# Substitutions in an antibody Fv against the Yersinia ruckeri alkaline proteinase inhibitor

A lone tryptophan, set in a strand, was the most distinctive residue of the site examined on the alkaline proteinase inhibitor of Yersinia ruckeri. The site also included the N-terminal segment, several loops, and strands bearing both charged and nonpolar side chains.

The target sequence was: SSLVLPKVGDLSGQWQLQLNVSGAKICDIELKNTPITPDLIWHASGDTDCLSQLLGSAPQGWRPTPDGIMLTDETGSAVAFFERAQNGYENTLPDDAGVIVLRRVQE

The starting antibody Fv was: VH: EVQLVESGGGLVQPGGSLKLSCAASGFTFSNKGMNWVRQAPGKGLEWVARIYGKADNYDTYYADSVKDRFTISRDDSKNTAYLQMNNLKTEDTAVYYCARPYFDGKDFYSYWGQGTLVTVSS VL: QTVVTQEPSLTVSPGGTVTLTCGSSTGAVPYKQEANWVQQKPGQAPRGLIGSFIDRASGTPARFSGSLLGGKAALTLSGVQPEDEAEYYCLLDSVKYMVFGGGTKLTVL

Numbering ran sequentially along each chain, without an antibody numbering scheme, making that tryptophan target W42. All structures and binding outcomes here were computed, and none was measured. Each step made one substitution in the baseline, the best design up to that point.

## Light-chain loops at the N-terminal segment

Step 1 changed V to W at position 95 of the light chain, and the variant was predicted to bind worse than the starting design. Neither could be placed reliably on the target, so contacts could not explain the decline. The bulky indole may have been a poor fit for this part of CDR-L3, and valine stayed.

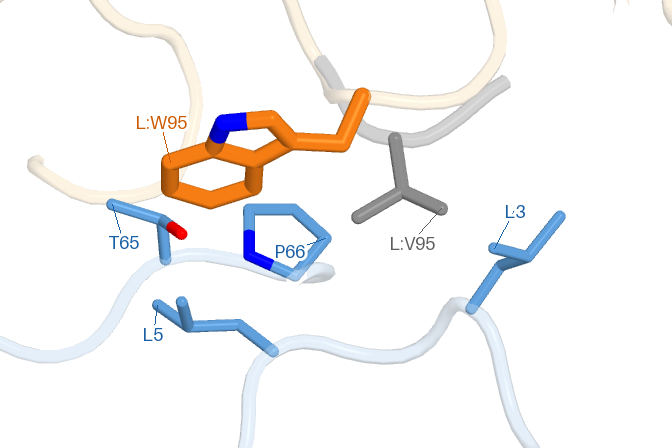
Light V to W at position 95 near target L3, L5, T65 and P66, with the earlier binder overlaid on the new pose, the old side chain gray, the new one orange and target residues blue. Dashes in these pictures mark polar contacts in a single prediction; some don't hold up in repeat predictions, and the text doesn't count them.

Step 2, K to E at position 32 of the light chain, gave a predicted improvement in affinity. The previously uncertain complex now had a defined arrangement, with this CDR-L1 glutamate resting against target L5. Target K7 lay nearby, so reversing the charge plausibly relieved repulsion between two lysines, although no salt bridge was evident at this stage. The substitution was carried forward.

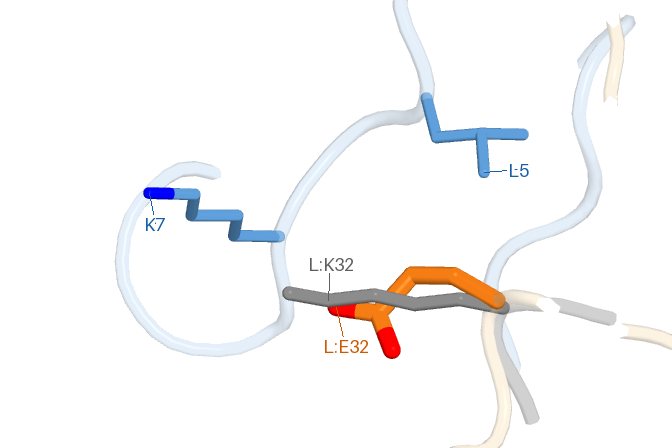
Light K to E at position 32, beside target L5 and K7.

When step 3 changed K to N at position 96 of the light chain, predicted affinity fell sharply. The CDR-L3 lysine had made no consistent contact with the target, yet with asparagine the binding mode became uncertain. Direct contacts did not account for so large a loss, which may have reflected the missing charge or an altered loop conformation. Lysine was kept.

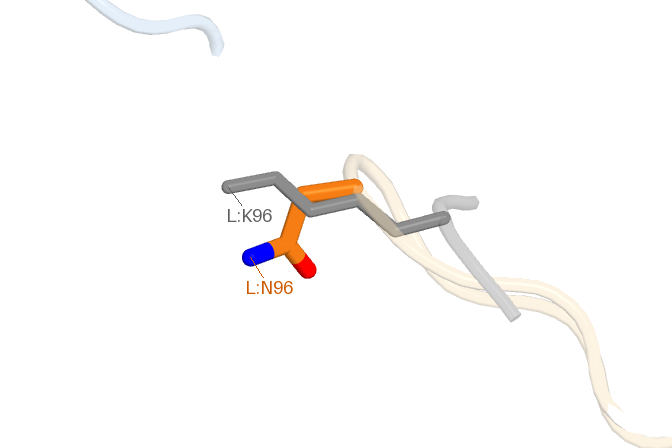
Light K to N at position 96, with no target residue near enough to be drawn.

## The target strands and the patch around P66

In step 4, the form with S to R at position 52 of the light chain was predicted to perform worse than the baseline. The CDR-L2 serine had just grazed target R63, whereas the arginine variant had no dependable placement. A long, positive side chain beside another arginine would be expected to bring both crowding and repulsion. Serine remained.

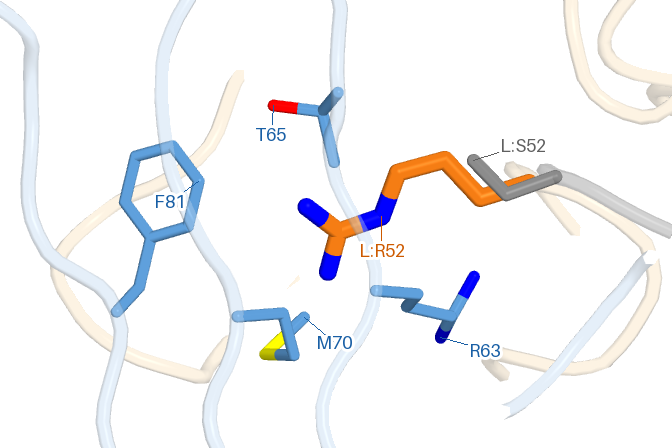
Light S to R at position 52, with target R63, T65, M70 and F81.

Step 5, V to L at position 95 of the light chain, retained the baseline's predicted affinity. Valine had lain against target L3, L5 and P66, and leucine kept those contacts while reaching V4. The binder also shifted, letting light E32 form a salt bridge with target K7 and light K96 contact and hydrogen-bond to target S2. This nonpolar patch apparently accepted a somewhat larger aliphatic group, but there was no net benefit and leucine was not adopted.

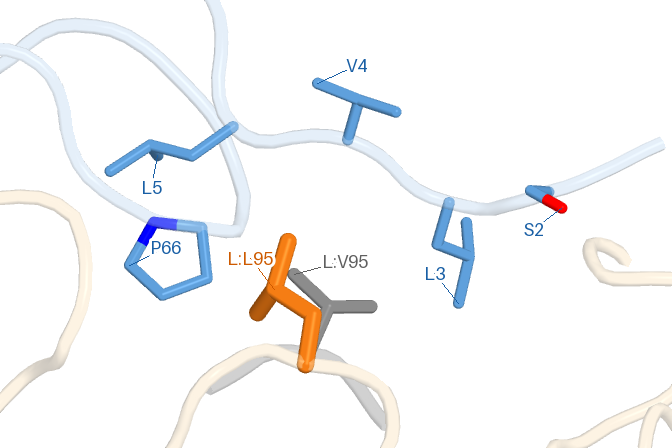
Light V to L at position 95, among target S2, L3, V4, L5 and P66.

Introduced in step 6, K to I at position 106 of the heavy chain loosened predicted binding. The CDR-H3 lysine had made only glancing contact with target F81, N91 and T92, and isoleucine left the complex poorly defined. Such marginal contacts explained little, though a branched, nonpolar residue may have suited the loop less than a flexible, charged one. The baseline was unchanged.

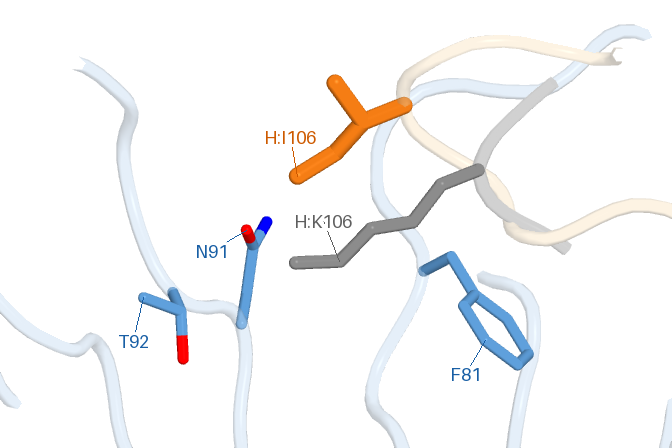
Heavy K to I at position 106, near target F81, N91 and T92.

Step 7 changed E to I at position 34 of the light chain, and the variant was predicted to bind about as well as the baseline. Both CDR-L1 side chains leaned on target P66, suggesting that this contact did not need a charge. Heavy Y61 gained contact with target L3, and heavy Y102 with target D67. Light Y31 exchanged target V8 for D39, while light E32 lost target L5. These changes seemed to offset each other, and glutamate stayed.

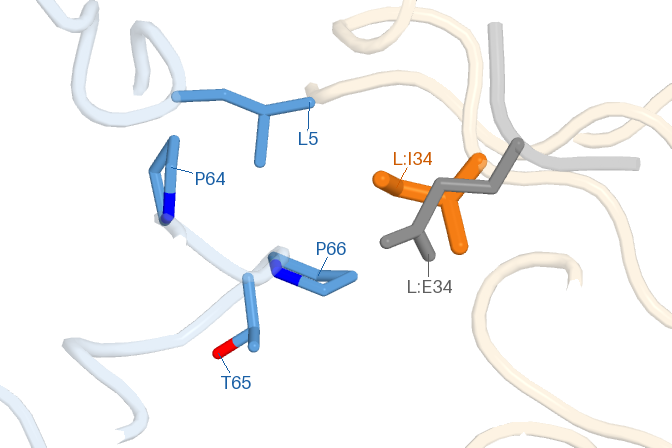
Light E to I at position 34, with target L5, P64, T65 and P66.

Step 8, Y to W at position 31 of the light chain, brought a steep decline in predicted affinity. The CDR-L1 tyrosine had nestled against target V8, W42 and P64 and hydrogen-bonded to the V8 backbone. With tryptophan, no reliable arrangement emerged. Its larger ring system lacks the hydroxyl and likely could not reproduce that combination of fit and hydrogen bonding. Tyrosine was kept.

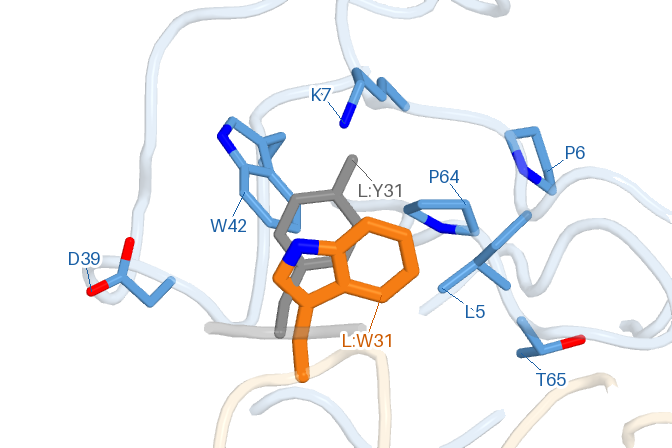
Light Y to W at position 31, with target residues including L5, K7, D39, W42 and P64.

When step 9 changed V to T at position 95 of the light chain, predicted affinity fell. Valine's contacts with target L3, L5 and P66 gave way to an uncertain binding mode. Threonine has nearly the same shape but carries a hydroxyl in place of a methyl group, so polarity in a nonpolar patch was the likely cost. The substitution was dropped.

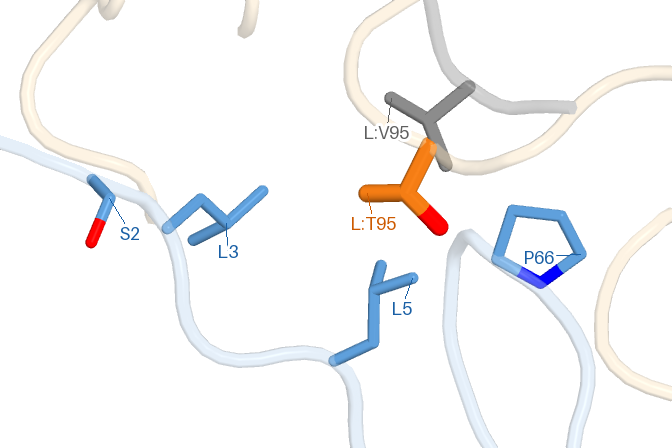
Light V to T at position 95, near target S2, L3, L5 and P66.

## Contacts around target R63, L3 and F81

In step 10, the form with D to G at position 55 of the light chain was predicted to perform on a par with the baseline. The CDR-L2 aspartate had formed a salt bridge with target R63, while glycine made no lasting contact. Elsewhere, heavy D59 and Y61 engaged target S1, the former with a hydrogen bond. Either the bridge contributed little or the new contacts compensated for it. Aspartate remained.

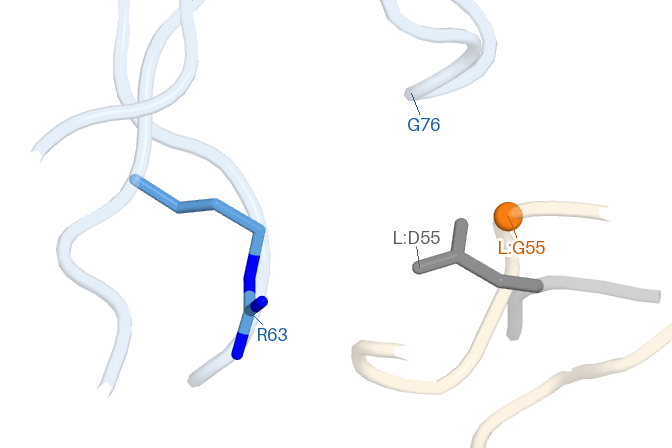
Light D to G at position 55, with target R63 and G76.

Step 11, Y to L at position 52 of the heavy chain, left predicted affinity about where it was. The CDR-H2 tyrosine had rested on target L3, which leucine only brushed, while light K96 gained packing and a hydrogen bond with target S2. The aromatic ring therefore appeared dispensable in this setting, but leucine offered no advantage and was not carried forward.

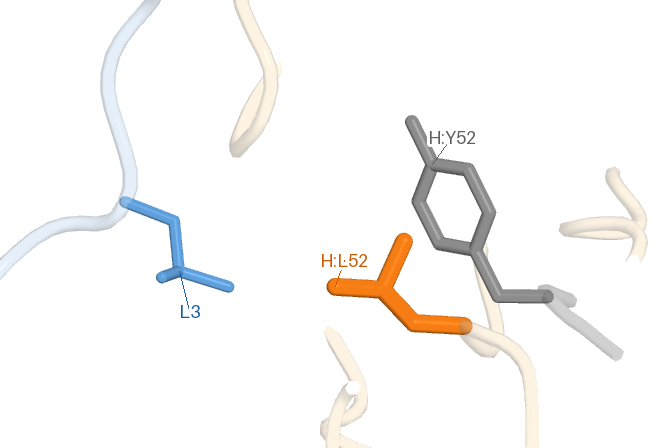
Heavy Y to L at position 52, beside target L3.

Built into the baseline in step 12, F to Y at position 103 of the heavy chain greatly tightened predicted binding. Phenylalanine had found no stable partner, whereas the CDR-H3 tyrosine lay against target M70 and F81. Light E32 also gained a salt bridge with target K7, and light S52 hydrogen-bonded to target R63 through both backbone and side chain.

Methionine and phenylalanine are favorable partners for an aromatic ring. No hydrogen bond to the target was seen for the added hydroxyl, so it may have acted by repositioning the ring and improving the seating of the whole Fv. The variant, which also carried light E32, became the baseline.

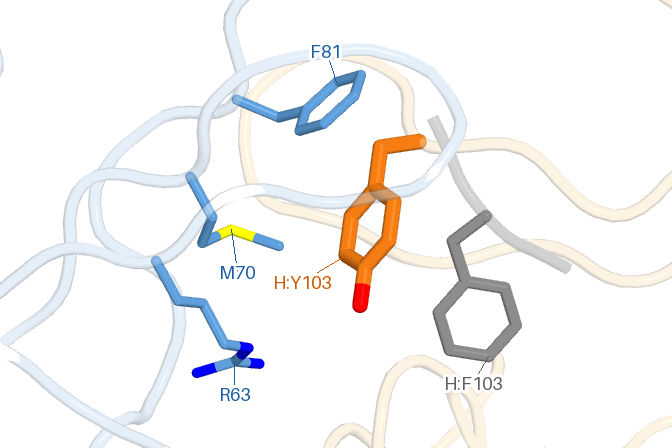
Heavy F to Y at position 103 near target R63, M70 and F81, with the earlier binder overlaid on the new pose.

## The N-terminal patch and the stretch around target A78

Step 13 changed V to T at position 95 of the light chain in this new baseline, and the variant was predicted to bind far worse. Valine had contacted target L3, V4, L5 and P66. Threonine kept the N-terminal contacts and hydrogen-bonded to the L5 backbone, but lost P66. Light E34 gained target T65, while light Y31 lost target L5 and light S52 lost its hydrogen bonds to target R63. The new polar bond apparently could not repay these losses, and valine stayed, as in step 9.

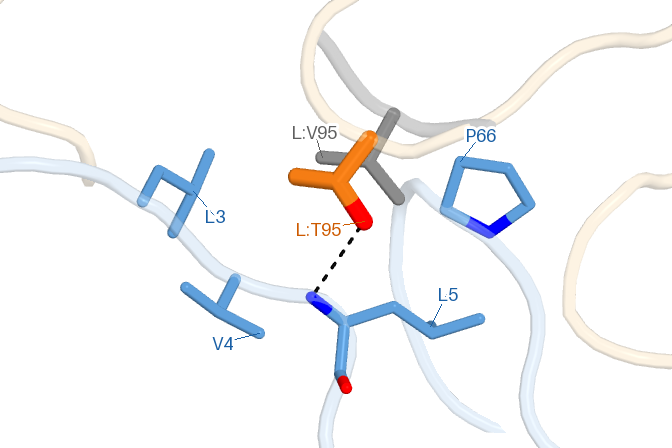
Light V to T at position 95, among target L3, V4, L5 and P66.

Step 14, K to I at position 106 of the heavy chain, gave a probable decline in predicted affinity. Lysine now lay along target A78 and V79, whereas isoleucine met V79 and A80. Heavy K32 gained contact with target E83, but heavy A55 lost target A85 and light V95 lost target V4. Although less certain, the result agreed with step 6 in suggesting that added hydrophobicity did not help here. Lysine was kept.

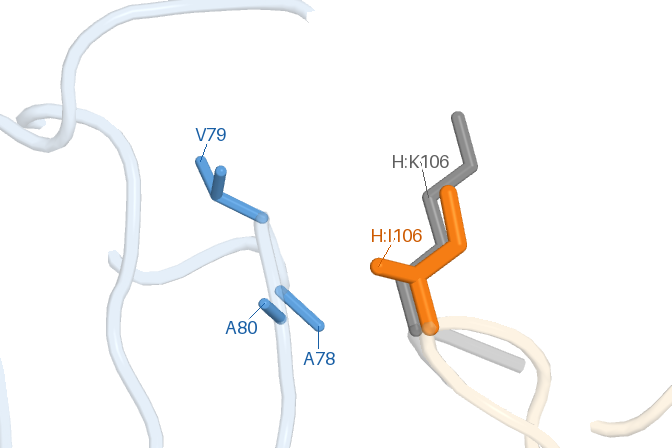
Heavy K to I at position 106, with target A78, V79 and A80.

When step 15 changed D to Y at position 55 of the light chain, predicted affinity dropped. Tyrosine gave up the salt bridge to target R63 for contacts with target M70, S77 and A78 and a hydrogen bond to the G76 backbone. Light E34 took over the pairing with R63 and touched target T65, and the heavy G105 backbone hydrogen-bonded to target N91.

However, light E32 lost its bridge to target K7, light Y31 lost target L5 and heavy A55 lost target A85. Since glycine had been tolerated in the earlier baseline, disturbance from the bulky ring was a likelier cause than the missing charge. Aspartate remained.

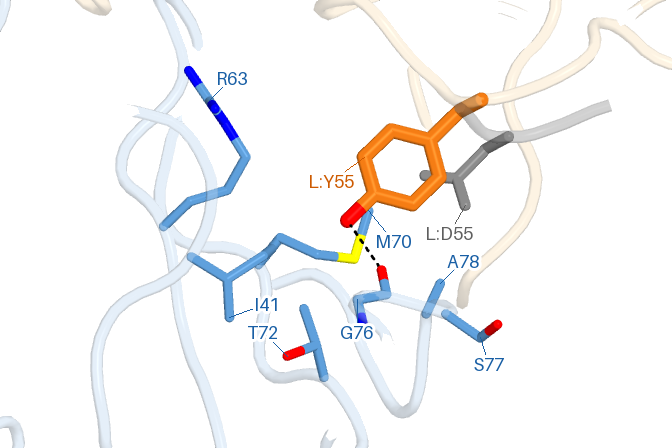
Light D to Y at position 55, with target residues including R63, M70, G76, S77 and A78.

## Light-chain contacts with target D39 and the N-terminus

In step 16, the form with V to H at position 29 of the light chain was predicted to perform much like the baseline. The CDR-L1 valine had no persistent target contact, and histidine only skimmed target D39. Light P30 also met D39, light Y31 formed a backbone-to-backbone hydrogen bond with it, and heavy D59 hydrogen-bonded to target S1. These additions brought no clear gain, and histidine was not adopted.

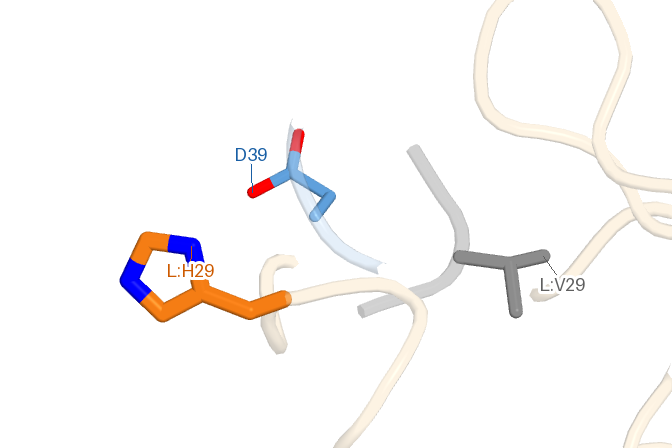
Light V to H at position 29 beside target D39, with the earlier binder overlaid on the new pose.

Step 17, K to R at position 96 of the light chain, improved predicted affinity over the baseline. Lysine had lightly touched target S2, L3 and V4. Arginine settled against S2 and L3 and hydrogen-bonded to the L3 backbone, although light V95 lost target V4. Arginine keeps the positive charge that asparagine had removed, and its greater reach and broad guanidinium group plausibly suited this stretch of backbone. The substitution was carried forward.

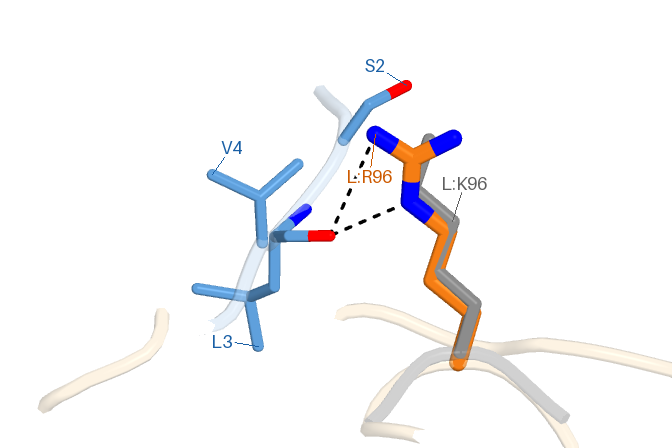
Light K to R at position 96, with target S2, L3 and V4.

## The assembled interface

The best design overall combined K to E at position 32 and K to R at position 96 of the light chain with F to Y at position 103 of the heavy chain. It was predicted to bind far better than the starting design, and its interface was modelled with confidence.

Its sequence was: VH: EVQLVESGGGLVQPGGSLKLSCAASGFTFSNKGMNWVRQAPGKGLEWVARIYGKADNYDTYYADSVKDRFTISRDDSKNTAYLQMNNLKTEDTAVYYCARPYYDGKDFYSYWGQGTLVTVSS VL: QTVVTQEPSLTVSPGGTVTLTCGSSTGAVPYEQEANWVQQKPGQAPRGLIGSFIDRASGTPARFSGSLLGGKAALTLSGVQPEDEAEYYCLLDSVRYMVFGGGTKLTVL

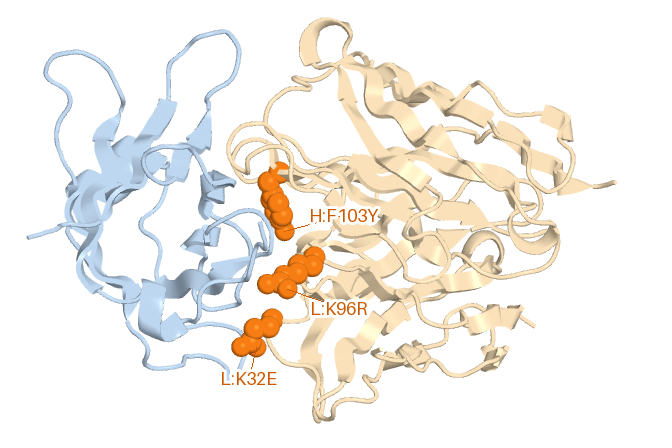
The whole final complex, with the target pale blue, the binder pale orange and the side chains that differ from the start as orange spheres.

The predictions favored a binder that held the target's N-terminal segment and its strands together. Along the N-terminal segment, they favored glutamate at light 32 beside target L5 and K7, an aliphatic valine or leucine at light 95 against target L3, L5 and P66, and arginine at light 96 to reach the target L3 backbone. Tyrosine at light 31 linked the two regions by contacting target W42 and P64 while bonding to the V8 backbone. On and around the strands, the preferred residues were tyrosine at heavy 103 against target M70 and F81, a small, polar serine at light 52 beside target R63, and lysine at heavy 106 along target A78 and V79.

Histidine at light 29, isoleucine at light 34, glycine at light 55 and leucine at heavy 52 were each tolerated without predicted benefit. The predictions disfavored positive charge at light 32 or 52, tryptophan at light 31 or 95, threonine at light 95, asparagine at light 96, tyrosine at light 55 and isoleucine at heavy 106. Extra contacts alone were a poor guide, and the favored side chains were those that matched the local charge and shape while leaving the rest of the interface largely intact.